Client: The target is an I78 family peptidase inhibitor from Sphingomonas, possibly just one domain of it.

Target sequence: MTRLTPLVATGALLLVGCATLGKPAAPQPVCSADELTDYIGKPATAKLGEDIMQASGAKILQWIQPGQMVTMDFRADRLRVRLGPDNKVASANCG

Starting nanobody, numbered sequentially like the target: DVQLQASGGGSVQAGGSLRLSCVASQNILSFNFMGWYRQVPGSQRERVALILIHSALYAGSVEGRFTISRDNAKNSIYLQMNNLKPEDSAVYYCRARNNYDYWGQGTQVTVSS

The two are predicted to dock like this:
């Protein structure tokens, strides 16, 4: 959800008119985790990895084991999927 | 430019079944995913089911009762809804996403007790 918008939203009152109905579909971010909550609790398999990358749009998938150290960098096209001790998805976030 | 047309809604008694269909105006393999959402007046749209390359995902409230499926030759997805309950009553929308997010016009499902 990027917050790149909060301030500009106020100044855009003028464009509120008919734009929303002409189907001005906004481009989606490269990676989005918005539709991934139903993966929580699912076993981490190669097939799940392919599905979750497709659903998120991510170009890079990083599985993170319990207690695994990860870099503190940000990548807009990476999905980080954290696993529980039972090898099930605990969380999925872009970055 | 992408059209999604949902159909198959109607009225049924609790315990009944309905099958929804959504036809896309282009090859559905070009989308990252497709799915079904539903909305009751005054509430936000909620995800019911998504269909992906290898699997389907379901909201907990419908798992075991609803099945999403795909027919690539007909550019269509379907939602088989079994054991319907009054709380399943809503407008059901088809969604498809690639670099853009597309929604169909919806089809009403009404389940009476």

Consultant: Every structure and outcome here is a computed prediction, not a laboratory measurement.

Client: The first round makes the replacement R97Y in the nanobody's CDR3. What happens?

Consultant: R97 lies against target Q28 and hydrogen-bonds to it. Tyrosine is predicted to diminish binding and yields no reliable pose. A rigid ring probably cannot copy arginine's flexible, polar reach.

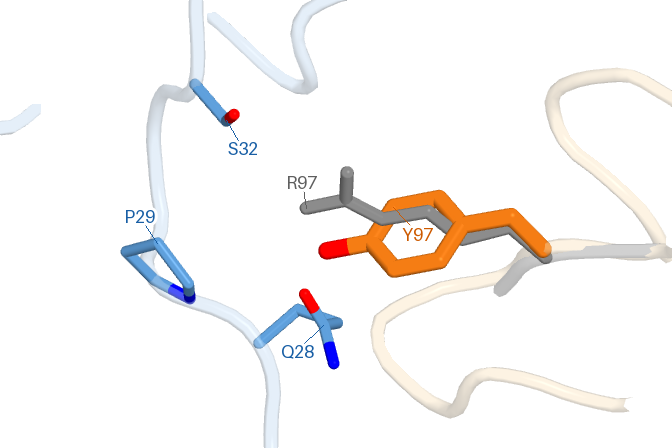
R97Y near target Q28, P29 and S32, with the old side chain gray, the new one orange and target residues blue. Throughout, dashed lines are the polar contacts of just the one model drawn; the text goes by what most predictions agree on, which may be fewer bonds.

Client: What about H54S in CDR2?

Consultant: H54 rests on target K47, E50 and D51, hydrogen-bonding to E50 and, through backbone, to D51. The replacement is predicted to be tolerated, without a gain, so the parent, our best design so far, stays. Serine only hydrogen-bonds to target K47, suggesting that histidine's contacts are dispensable.

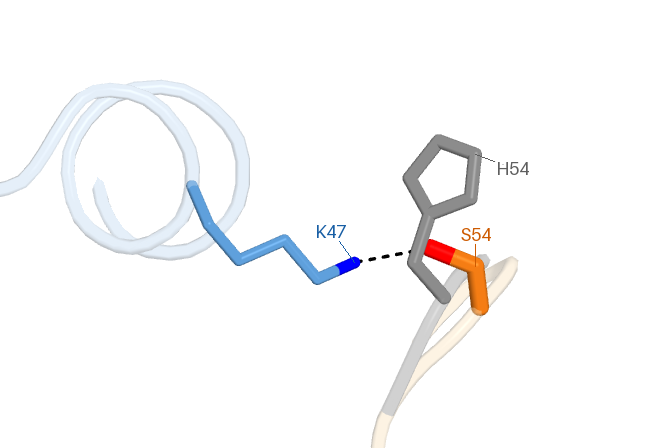
H54S beside target K47.

Client: And R95G with D101E, both in CDR3?

Consultant: R95 forms a salt bridge with target E35, and D101 leans on target Q28. The pair scores below the parent, with no dependable pose. Losing the charge pairing is a plausible cause, but the two effects cannot be separated.

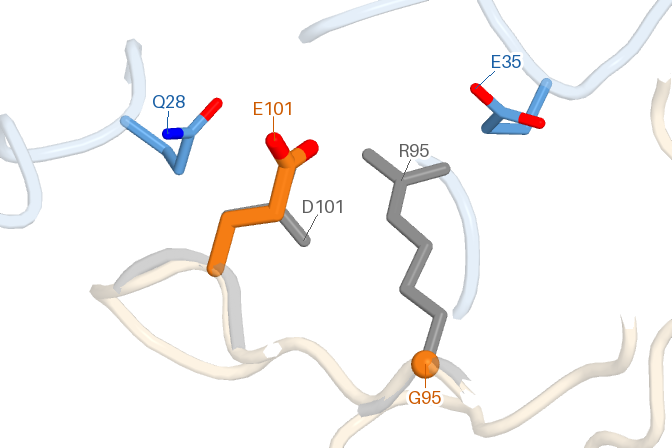
R95G and D101E with target Q28 and E35.

Client: How does H54Q fare?

Consultant: It replaces the same histidine on target K47, E50 and D51, and scores about level with the parent, which stays. Glutamine merely grazes target K47, another sign of a permissive position.

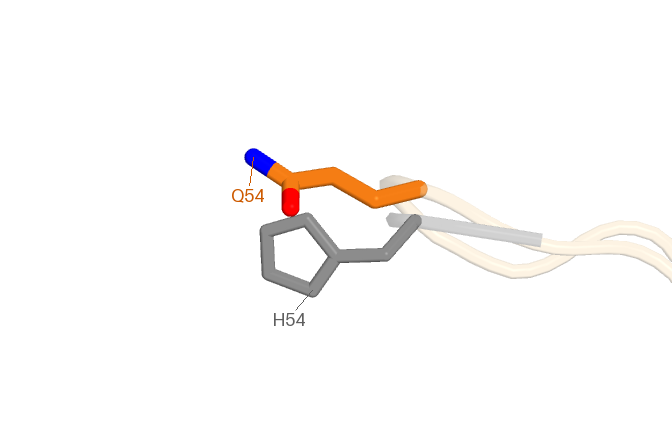
H54Q, with no target residue close enough to draw.

Client: Suppose N32L in CDR1 joins I53R and H54W.

Consultant: N32 has a backbone hydrogen bond to target Q54. I53 rests on that glutamine and has a backbone bond to target D51, while H54 sits as before. The trio is predicted to boost binding and becomes the parent. R53 now has a backbone bond to target Q54; L32 brushes target Q54 and G57, and W54 brushes target K47. These sparse contacts don't explain the gain, and no single replacement can take credit.

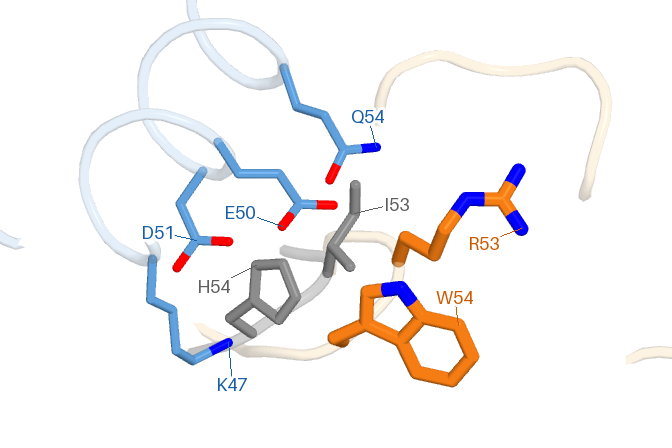
I53R and H54W near target K47, E50, D51 and Q54.

Client: What do F33K in CDR1 and L52P in CDR2 do?

Consultant: F33 sits on target A55, and L52 on target D51, Q54 and A55. Together the replacements are predicted to be severely damaging, and no trustworthy pose emerges. Lysine may put charge into a nonpolar contact, while proline may distort the loop.

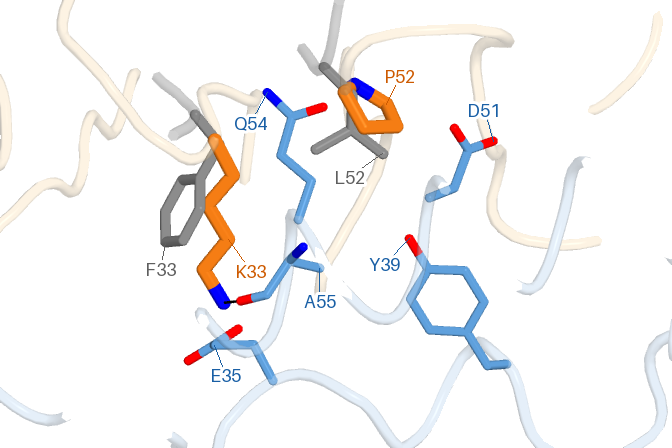
F33K and L52P near target E35, D51, Q54 and A55.

Client: How about R97L with N99S in CDR3?

Consultant: In this parent, R97 lies along target Q28 and hydrogen-bonds to the backbone of target P29. N99 pairs backbone to backbone with target Q28. The variant scores far below the parent and cannot be placed reliably. Leucine lacks arginine's side-chain donors, which may matter, though N99S could contribute.

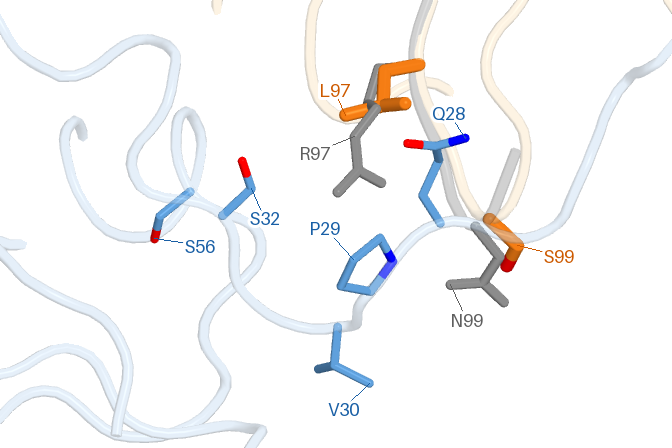
R97L and N99S near target Q28, P29 and V30.

Client: And Y100G, in the same loop?

Consultant: Y100 covers target A25, A26 and P27. Glycine is inferior by the score. It only skims target A25, A26 and Q28, so the ring probably supplies useful nonpolar contact with this small-residue stretch.

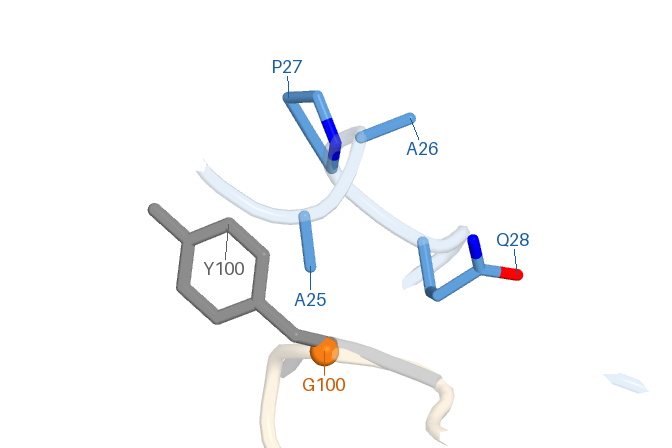
Y100G beside target A25 through Q28.

Client: What comes of L52I with Y102F in CDR3?

Consultant: L52 nestles against target D51, Q54 and A55, and Y102 against target A25. Conservative as they look, the replacements are predicted to diminish binding sharply, leaving the pose uncertain. Either isoleucine's earlier branching or the missing hydroxyl could be responsible.

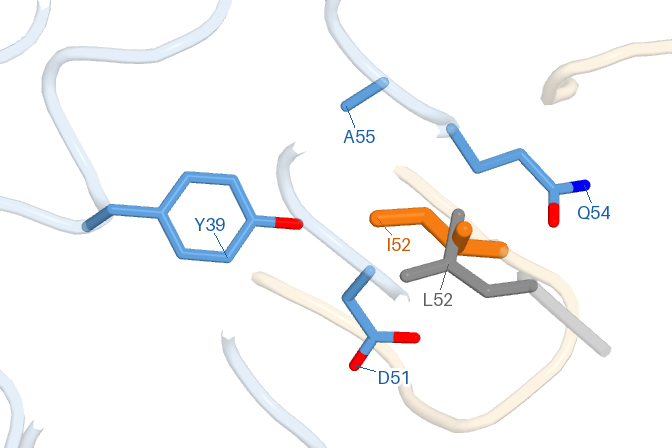
L52I near target Y39, D51, Q54 and A55.

Client: And L52F alone?

Consultant: This changes the same leucine on target D51, Q54 and A55. The result is far inferior by the score, without a credible pose. All three variants at this position lose, suggesting that leucine's shape matters beyond being hydrophobic.

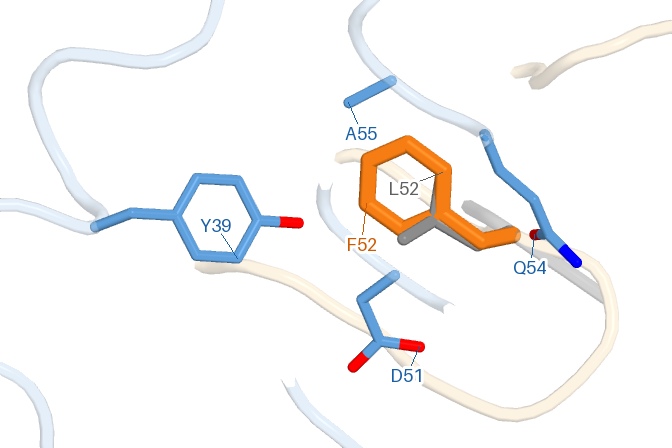
L52F near target Y39, D51, Q54 and A55.

Client: What does R97P do?

Consultant: It removes the arginine that contacts target Q28 and P29. Proline is predicted to be highly damaging, and the pose is unresolved. Like tyrosine and leucine, it lacks the long, charged hydrogen-bond donor this site seems to favor, and it may also strain CDR3.

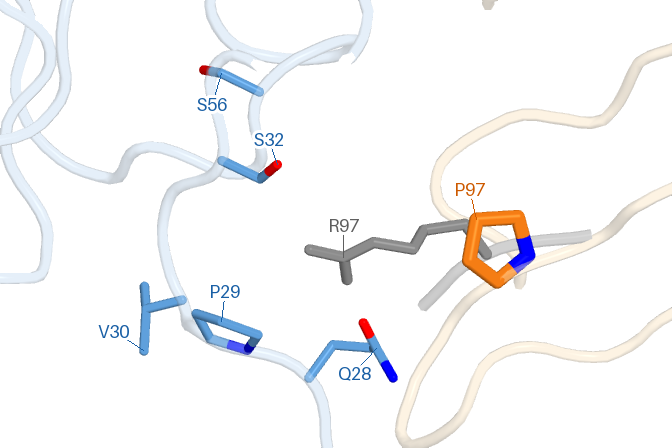
R97P near target Q28, P29 and V30.

Client: How does S55G in CDR2 turn out?

Consultant: S55 hydrogen-bonds to target D51. Glycine is predicted to be advantageous and is carried forward. It bonds to target D51 through backbone instead. Nanobody R53 gains a salt bridge with target E50 and a backbone bond to target D51, and framework R47 gains a hydrogen bond to the backbone of target D34. Glycine's flexibility may let CDR2 settle better against the helix.

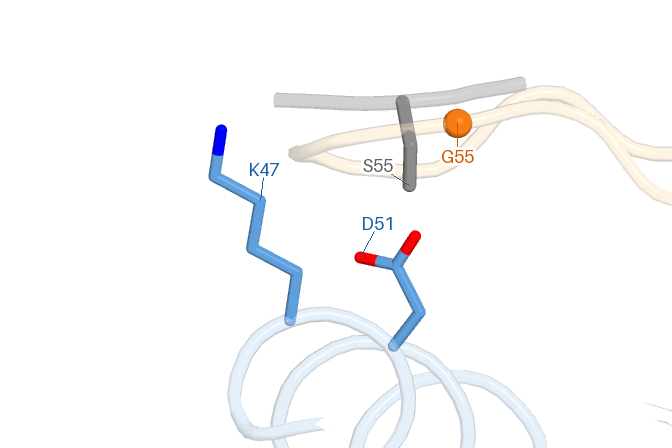
S55G with target K47 and D51.

Client: What about A59K in CDR2 with D101S?

Consultant: A59 just reaches target D38. D101 rests on and hydrogen-bonds to target Q28, and pairs backbones with target A26. The combination scores above the parent and takes its place. K59 still only grazes target D38. S101 keeps the packing and backbone pairing but loses the bond to target Q28, while nanobody R95 gains one. A more positive binder may suit this acidic surface, though neither replacement is isolated.

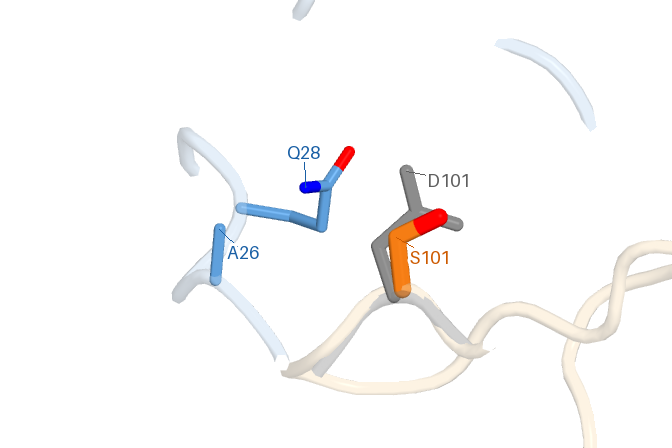
D101S beside target A26 and Q28.

Client: And L50V in CDR2?

Consultant: L50 makes only faint contact with target E35 and A55. Valine scores far below the parent, with no convincing pose. Such light contacts don't explain that; leucine may support neighboring nanobody side chains.

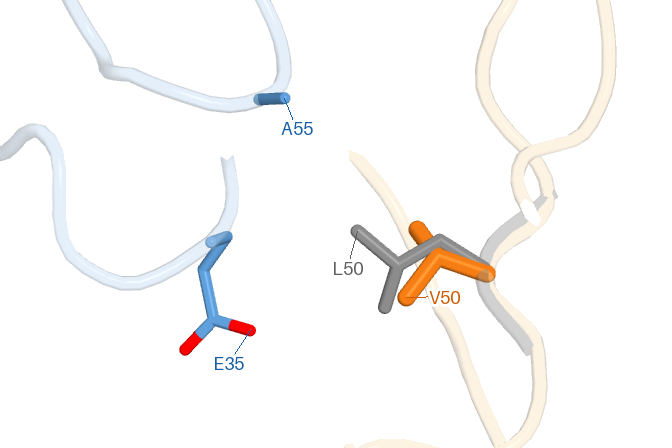
L50V near target E35 and A55.

Client: How do N99K and Y100F fare together?

Consultant: N99 shares a backbone bond with target Q28, and Y100 lies over target A25 to P27. The pair is predicted to diminish binding greatly, and no reliable pose results. Phenylalanine keeps the ring, so the lost hydroxyl or a lysine-altered loop shape may be the cause.

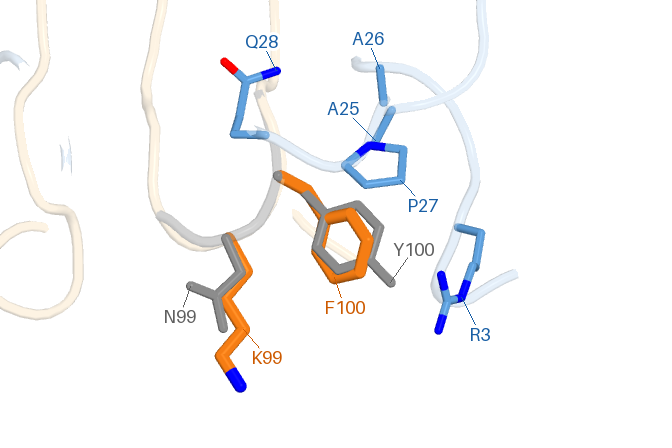
N99K and Y100F near target R3 and A25 through Q28.

Client: Consider Y58N in CDR2, with N98I and Y102L in CDR3.

Consultant: Y58 brushes target D38, N98 brushes target Q28, and Y102 rests on target A25. By the score, this variant is markedly inferior, and its placement is uncertain. Both variants that change Y102 lose, but each carries other replacements, so the cause remains open.

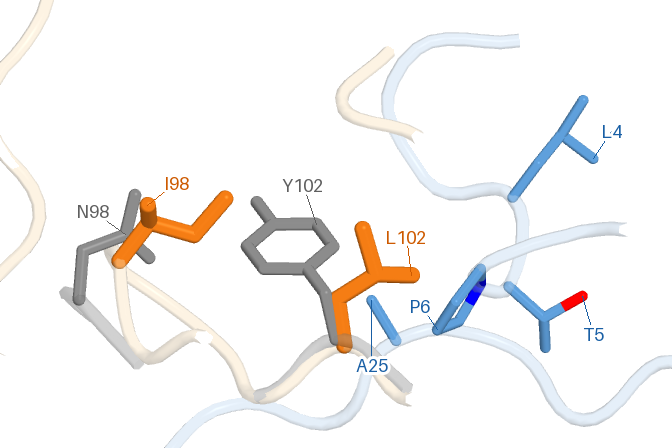
N98I and Y102L near target L4, T5, P6 and A25.

Client: What happens with L50H and R53N?

Consultant: L50 lightly touches target E35 and A55. R53 packs and forms a salt bridge with target E50, with backbone bonds to target D51 and Q54. These replacements are predicted to be very damaging. H50 presses on and hydrogen-bonds to target E35, but nanobody R47 loses its packing and salt bridge there. N53 keeps only the bond to target Q54. One new hydrogen bond probably cannot repay two lost salt bridges.

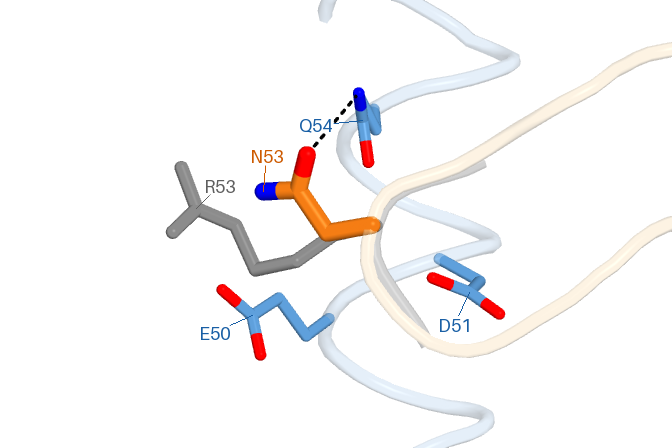
R53N near target E50, D51 and Q54.

Client: And F33L, L50F and N99G together?

Consultant: F33 rests on target A55, L50 skims target E35 and A55, and N99 pairs with the backbone of target Q28. The trio scores well below the parent, a large drop with no dependable pose. Reshaped packing or a looser CDR3 could account for it.

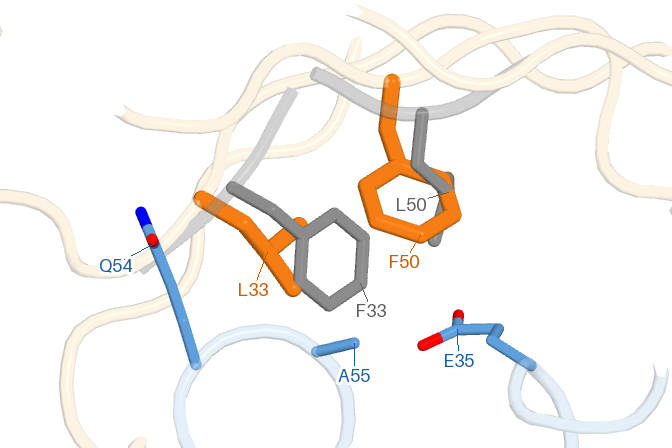
F33L and L50F near target E35, Q54 and A55.

Client: Which design is best overall?

Consultant: The one carrying N32L, I53R, H54W, S55G, A59K and D101S. It scores far above the start, with a confidently predicted interface.

Final sequence: DVQLQASGGGSVQAGGSLRLSCVASQNILSFLFMGWYRQVPGSQRERVALILRWGALYKGSVEGRFTISRDNAKNSIYLQMNNLKPEDSAVYYCRARNNYSYWGQGTQVTVSS

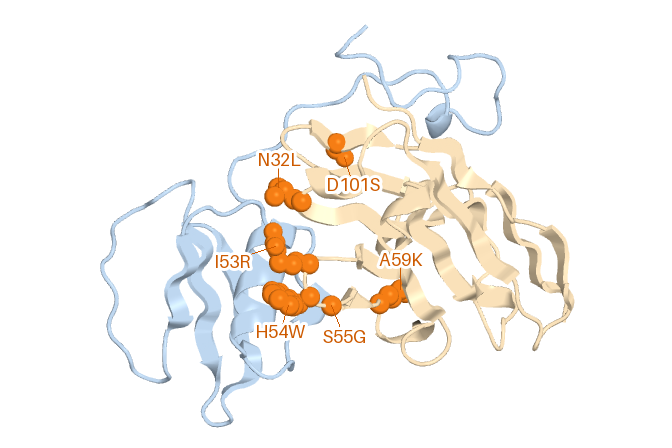
The final complex, with the target pale blue, the nanobody pale orange and side chains that differ from the start as orange spheres.

Client: So what does this target want from a binder?

Consultant: The predictions favor positive charge facing its acidic residues: nanobody R47 pairs with target E35 and D38, R95 with target E35, and R53 with target E50. Nanobody Y37 also hydrogen-bonds to target E35, while E63 pairs with target K42.

Against the target helix around D51 to A55, they favor nanobody F33 and L52 for packing, L50 alongside, and glycine at 55. Nanobody L57 covers target D38 and Y39. Nanobody position 54 is forgiving, although its tryptophan ends up on target K47, E50 and D51.

Along the target loop from A25 to P29, they favor arginine at nanobody 97, tyrosine at 100 and backbone pairing through N99 and S101, with Y102 on target A25.

They disfavor replacing nanobody L50, L52 or R97, stripping the ring from Y100, and giving up salt bridges. Support for keeping F33, R53, R95, N99 and Y102 is less direct, since each is lost only alongside other replacements.